The binder covers one face of a long helical stretch of restriction endonuclease subunit S from Lysinibacillus, where leucines lie among polar and charged side chains. It is a 63-residue minibinder that meets this surface with two helices. Nothing here is measured: every structure and outcome is a prediction.

Target: MCFLQLGDIADIRSGMVITRKKAMNKNEVKATYDMFTLKNVDALNEPFEQFQSNGVLSPQHFTEEGDILFRLNYPYSATYIDASKKQLLIPSTFAVIKVQVDFFLPEYVAWYLNTAFAKKELEKGQSGTKIPSTNKTTLNAIPIEQIAIEKQRSIVQLYKLHLQEKQLLTSLIEEKEKLFQAQTNKVLQGI

Starting binder, the first lead: MSKDFDFTEEEALKSLKGIKKELEDSRDYAKAELKKAEKDGDKEEASIYKLMIKIFEELLKLL

Predicted structure:
Amino acid sequence: MCFLQLGDIADIRSGMVITRKKAMNKNEVKATYDMFTLKNVDALNEPFEQFQSNGVLSPQHFTEEGDILFRLNYPYSATYIDASKKQLLIPSTFAVIKVQVDFFLPEYVAWYLNTAFAKKELEKGQSGTKIPSTNKTTLNAIPIEQIAIEKQRSIVQLYKLHLQEKQLLTSLIEEKEKLFQAQTNKVLQGI
Amino acid sequence: MSKDFDFTEEEALKSLKGIKKELEDSRDYAKAELKKAEKDGDKEEASIYKLMIKIFEELLKLL
Repeated sequence: MCFLQLGDIADIRSGMVITRKKAMNKNEVKATYDMFTLKNVDALNEPFEQFQSNGVLSPQHFTEEGDILFRLNYPYSATYIDASKKQLLIPSTFAVIKVQVDFFLPEYVAWYLNTAFAKKELEKGQSGTKIPSTNKTTLNAIPIEQIAIEKQRSIVQLYKLHLQEKQLLTSLIEEKEKLFQAQTNKVLQGI
Repeated sequence: MSKDFDFTEEEALKSLKGIKKELEDSRDYAKAELKKAEKDGDKEEASIYKLMIKIFEELLKLL
């Protein structure tokens, strides 16, 4: 078994504090950006929130393909950023994890950070009296298991399949609920 | 119909048809990738695509 610390294979930084950058009225708006928020963590088709900025923001504050956004407040989650999610403003509720080595796939690392094993590491020393949170120091220390790159690809393919299956089943439930409501409305209205 | 309802029966049925089409396209893609993996002798990749095809075919039975 070979473990490396996350901080040995990735650079971790905080997202941007947005409060001073927010336009307070229409005349202050210099740019409008799509922003990644907590609504986007578990809802794959949720539209991105619009952020109206009082200035042009530096590219460093936006997602790039391959980024991992990590939710710093419980419940913890890691979200891999593919090409469809690039160019999103990253608020300070997230850390940005950038894998810097070629023997770890970013999608494998994101999957690993969502496992019960990784979450147990994050929860060590947590008290029950506050809403738990974590930080860059704790993230840097998380042990990540190094396995052959081909095995990482296999895990990533299985994970993507799992997410796709989950999304499709969720969509089916939602659409069948809509159909049921439409059908009962027809009875109510005598159609 | 009332404007206070978000959707109609026709809209819901159209959405279900779209989900079916997306599943069919994903299954067909996985079948093409399986052929490539078998040609290349990549047994692990092939087994993953076989699983994907099986899952998509089972999901299609729900539609």

Below, residues numbered up to 63 are the binder's, and those above 150 are the target's.

## Candidate 1

How does predicted affinity change with L23M and M52F?

Result: It rises. Position 23 in helix 1 still rests on L168, and position 52 in helix 2 on L161. E22 and F56 gain contact with L168 and Y49 hydrogen-bonds to Q157, while L51 leaves L161. The new side chains may fit the leucines better, though neither can be credited alone. This becomes the current lead.

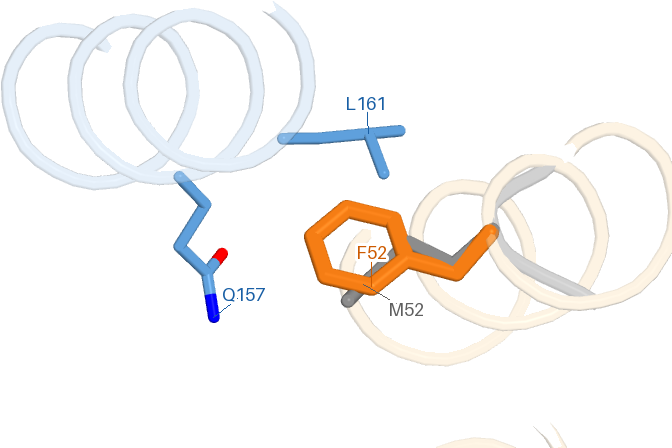
M52F near Q157 and L161, with the old side chain gray, the new one orange and target residues blue. In every panel, a dashed line is a polar contact in that particular model; a bond that most other predictions lack is treated as absent in the text.

## Candidate 2

Does Y29F reduce affinity for the target?

Result: No, predicted affinity increases. In helix 1, Y29 has no stable partner, whereas F29 meets L161. Removing the hydroxyl probably suits that nonpolar neighbour. Y49 now reaches L158 and L161, and F52 reaches H162, although contacts with S154 and Q164 are lost. The current lead takes on Y29F.

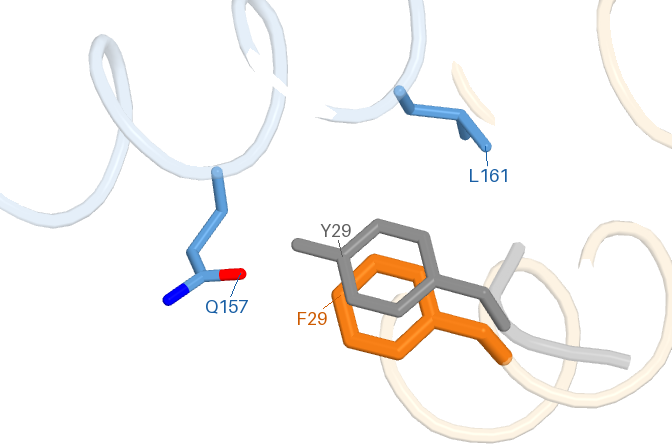
Y29F near target Q157 and L161, with the old binder overlaid on the new pose.

## Candidate 3

Are F7W, I48E and L59P bad news for binding?

Result: Yes, the prediction is very bad news. Loop residue F7 touches K178 in the lead, and helix 2 residues I48 and L59 touch L158 and L169. The mutant cannot be placed reliably. Proline may disrupt the helix, and glutamate is a poor partner for leucine.

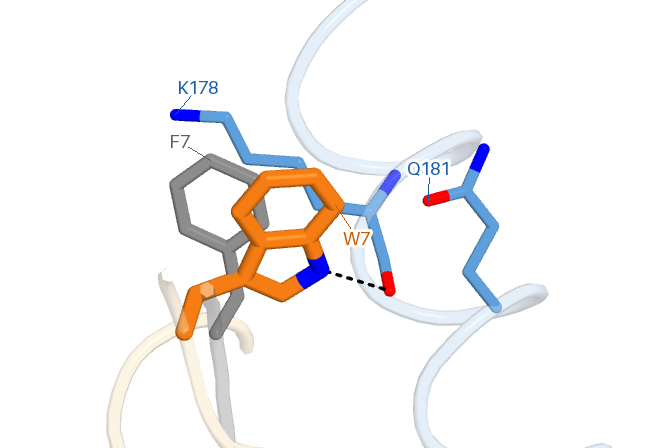
F7W near target K178 and Q181.

## Candidate 4

What is the binding outcome of M23L with F52M?

Result: Predicted binding is greatly impaired. Reversing the first mutations leaves L23 only grazing L168. M52 keeps L161 but lacks the ring's contacts with H162 and E165. The binder shifts, and Y49 leaves both its leucines.

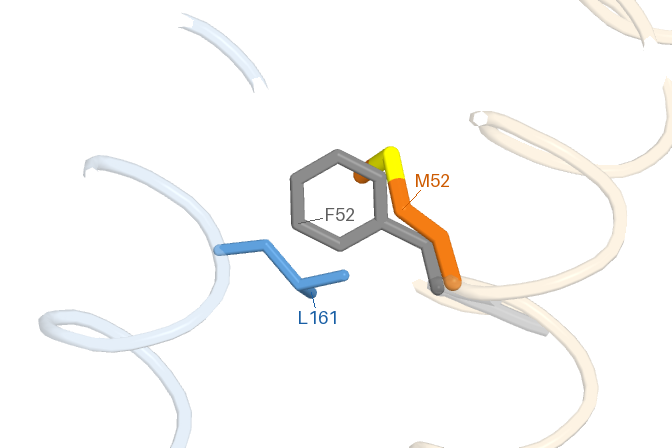
F52M near target L161, with the old binder overlaid on the new pose.

## Candidate 5

What impact does S26N have on binding strength?

Result: Predicted strength decreases. S26, in helix 1, lightly brushes L161, Q164 and L168. Asparagine hydrogen-bonds to Q164, but Y49 loses its leucines and F52 loses H162. The new bond apparently fails to repay the lost packing.

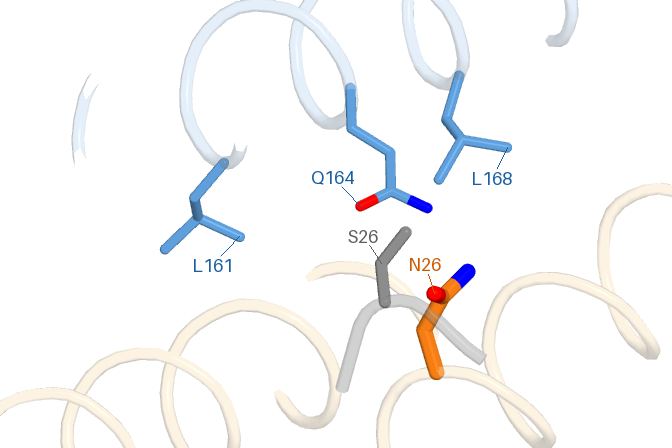
S26N near target L161, Q164 and L168.

## Candidate 6

How does predicted affinity respond to E22K and F52M?

Result: It falls. E22, in helix 1, hydrogen-bonds to Q164 and lies against L168, whereas lysine loses the bond and hardly reaches the leucine. M52 again holds only L161. Either loss could contribute.

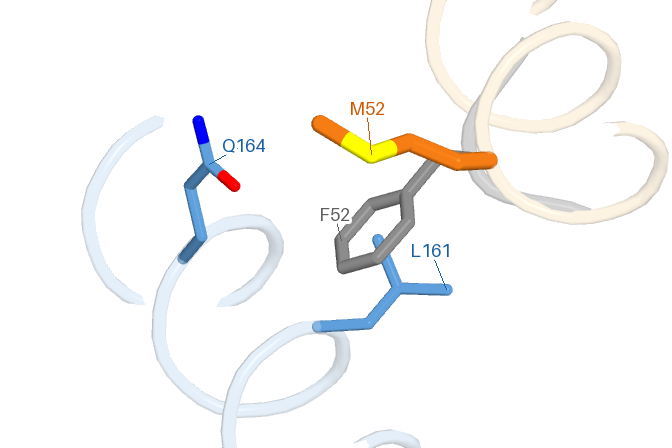
F52M near target L161 and Q164, with the old binder overlaid on the new pose.

## Candidate 7

Do S26N and L34A reduce affinity?

Result: No, predicted affinity is about steady. N26 now rests against L161 and Q164, and Y49 keeps its leucines. Position 34 in helix 1 has no lasting target contact before or after, so the contacts do not explain why L34A offsets S26N. Neither mutation is kept.

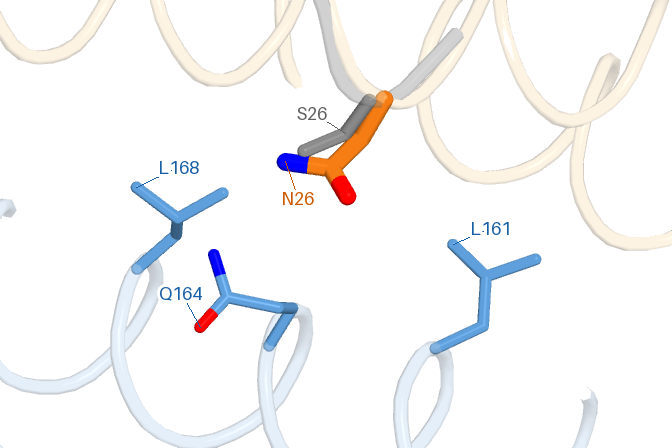
S26N beside target L161, Q164 and L168.

## Candidate 8

Is I48V bad news for binding?

Result: The prediction is neither good nor bad. Valine contacts L158 just as isoleucine does, suggesting that a smaller branched side chain suffices. The current lead retains I48.

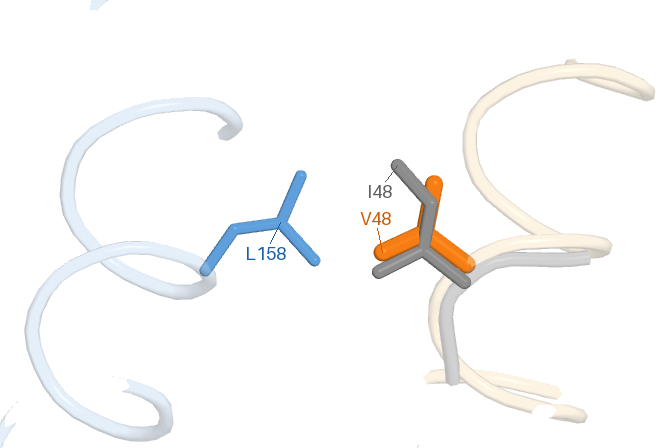
I48V near target L158.

## Candidate 9

How would you characterise binding after F5L, F29Y and F52I?

Result: Predicted binding is impaired. In the loop, L5 keeps N185 and adds Q181 and A182. However, Y29 lets go of L161, I52 loses H162 and E165, and the binder moves. These central losses plausibly outweigh the loop's gains.

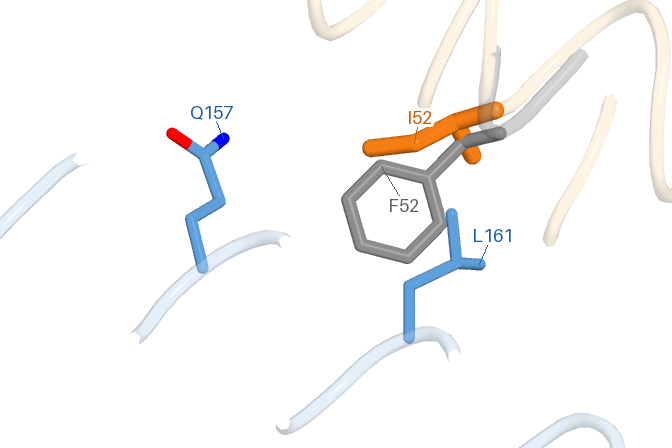
F52I near target Q157 and L161, with the old binder overlaid on the new pose.

## Candidate 10

How does E22F affect binding strength?

Result: Predicted strength decreases sharply. The ring touches Q164 and L168 but cannot form glutamate's hydrogen bond. The binder repositions, taking Y49 off its leucines and F52 off H162. Nonpolar bulk seems a poor substitute here.

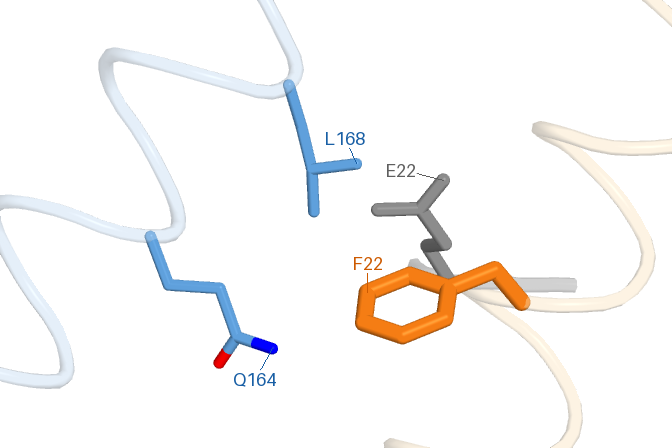
E22F near target Q164 and L168.

## Candidate 11

What change in predicted affinity follows S15D and E22S?

Result: It falls steeply. S15, in helix 1, sits against E175, so aspartate brings two negative charges together, probably causing repulsion. The short S22 also forfeits the Q164 bond and most contact with L168.

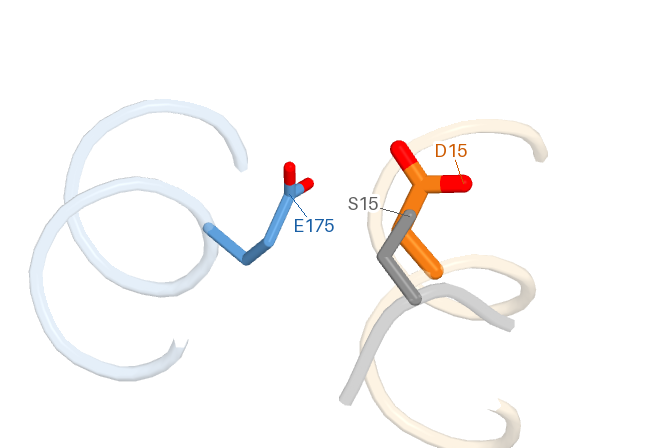
S15D near target E175.

## Candidate 12

Do E45V and F56L reduce affinity?

Result: Yes, predicted affinity decreases greatly. Both lie in helix 2, where position 45 only skims the target with either residue. F56 contacts L161 and E165, but L56 merely brushes L168. Losing the ring is a plausible cause, though it is not tested alone.

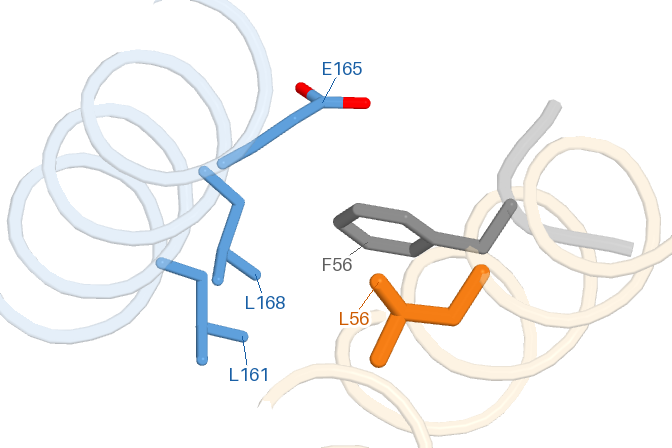
F56L near target L161, E165 and L168.

## Candidate 13

Are Y49F and F52L bad news for binding?

Result: Yes, predicted binding is far weaker. In helix 2, F49 keeps L161 but loses L158, while L52 keeps L161 but loses H162 and E165. Both the tyrosine hydroxyl and the ring at 52 may help this helix sit well.

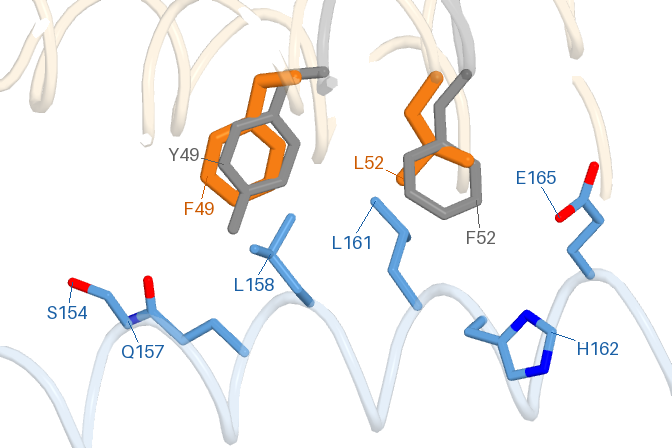
F52L and Y49F near target L158, L161, H162 and E165.

## Candidate 14

What binding outcome follows F7M and E22N?

Result: Predicted binding is severely impaired. Methionine preserves the loop's contact with K178, but N22 loses the Q164 bond and scarcely meets L168, and the binder shifts. Asparagine may be too short to replace glutamate.

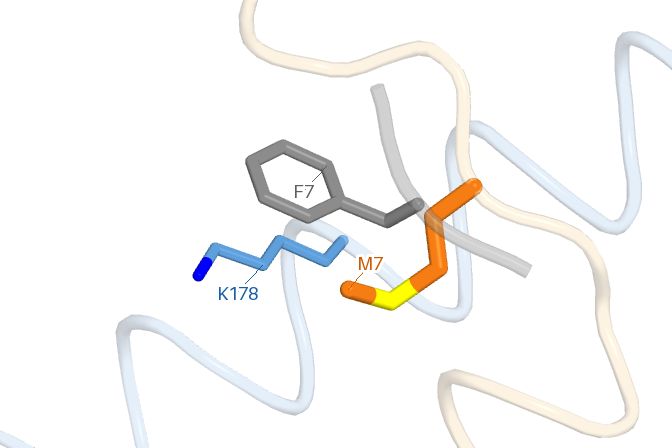
F7M near target K178.

## Candidate 15

What impact do F5M and L13F have on binding strength?

Result: Predicted strength decreases. Position 5 trades N185 for Q189, while position 13 in helix 1 stays on L179. Farther away, Y49 loses its leucines and F52 loses H162, suggesting that changes at one end can disturb distant packing.

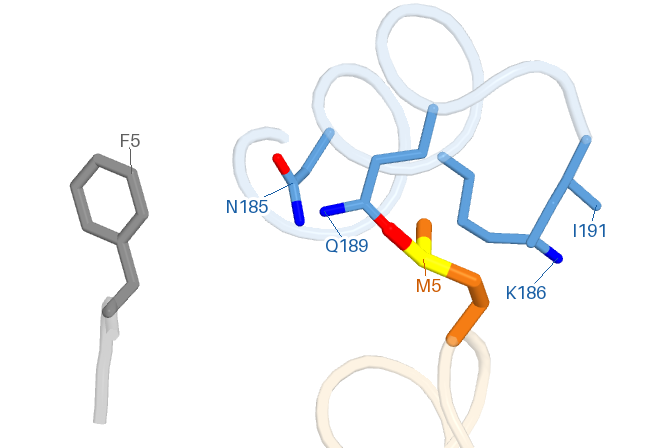
F5M near target N185 and Q189, with the old binder overlaid on the new pose.

## Candidate 16

How does predicted affinity change with E33Q, A37H and E44V?

Result: It rises. In helix 1, position 33 gives up a faint contact with Q157 and H37 gains one with S154. Position 44 in helix 2 has no stable partner either way. These contacts do not explain the gain, though removing two negative charges might matter. All three mutations enter the current lead.

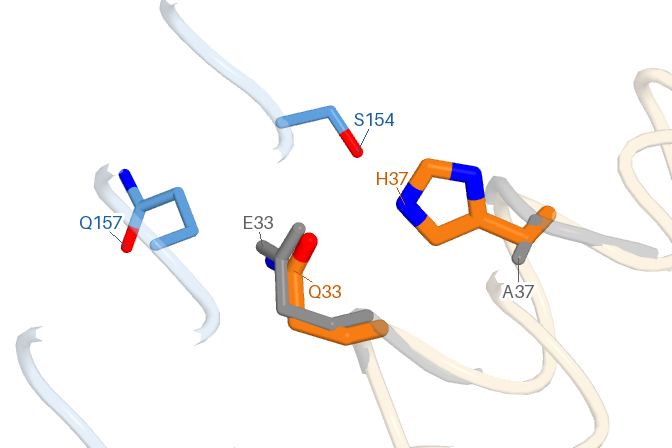
E33Q and A37H near target S154 and Q157.

## Candidate 17

Do L16E, E22K and S26N reduce affinity?

Result: Yes, predicted affinity drops greatly, and no dependable binding arrangement emerges. L16, in helix 1, lies against E175 and K176 in the lead, so glutamate there may be repelled by E175. The other mutations may also disturb the fit around Q164 and L168.

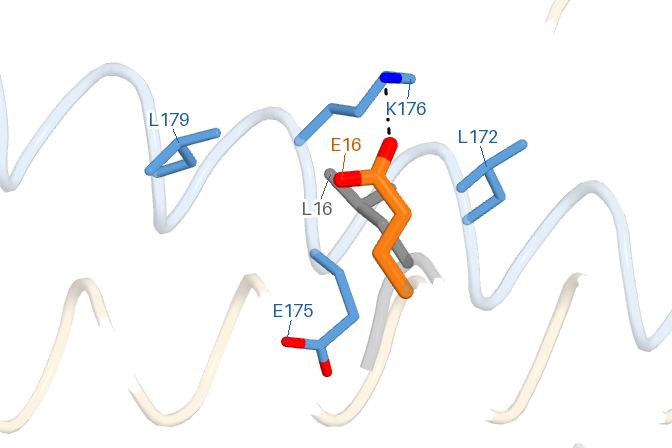
L16E near target L172, E175, K176 and L179.

## What this target wants

Candidate 16 is the best design, predicted to bind far better than the start. It carries L23M, Y29F, E33Q, A37H, E44V and M52F.

Final binder: MSKDFDFTEEEALKSLKGIKKEMEDSRDFAKAQLKKHEKDGDKVEASIYKLFIKIFEELLKLL

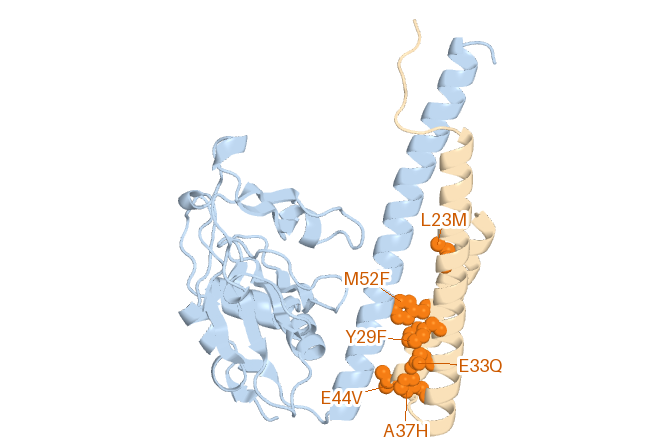
The final complex, with the target pale blue, the binder pale orange and side chains that differ from the start as orange spheres.

The predictions favor an aromatic cluster of F29, Y49, F52 and F56 around target L161. Contact between Y49 and L158 disappears in every weakened candidate that can be placed reliably. Nonpolar side chains cover the remaining leucines: isoleucine or valine at 48 on L158, M23 on L168, L59 on L169, L63 on L172 and L13 on L179.

They also favor glutamate at 22, which reaches both Q164 and L168, and uncharged residues at 15 and 16 beside E175. Salt bridges from E9 to K186 and E45 to K151 flank the modelled interface, though neither is tested alone.

With the caution that most mutations arrive in groups, the predictions argue against replacing the rings at 52 or 56 with aliphatic side chains, restoring the hydroxyl at 29, substituting E22, placing acids next to E175, or putting proline in helix 2.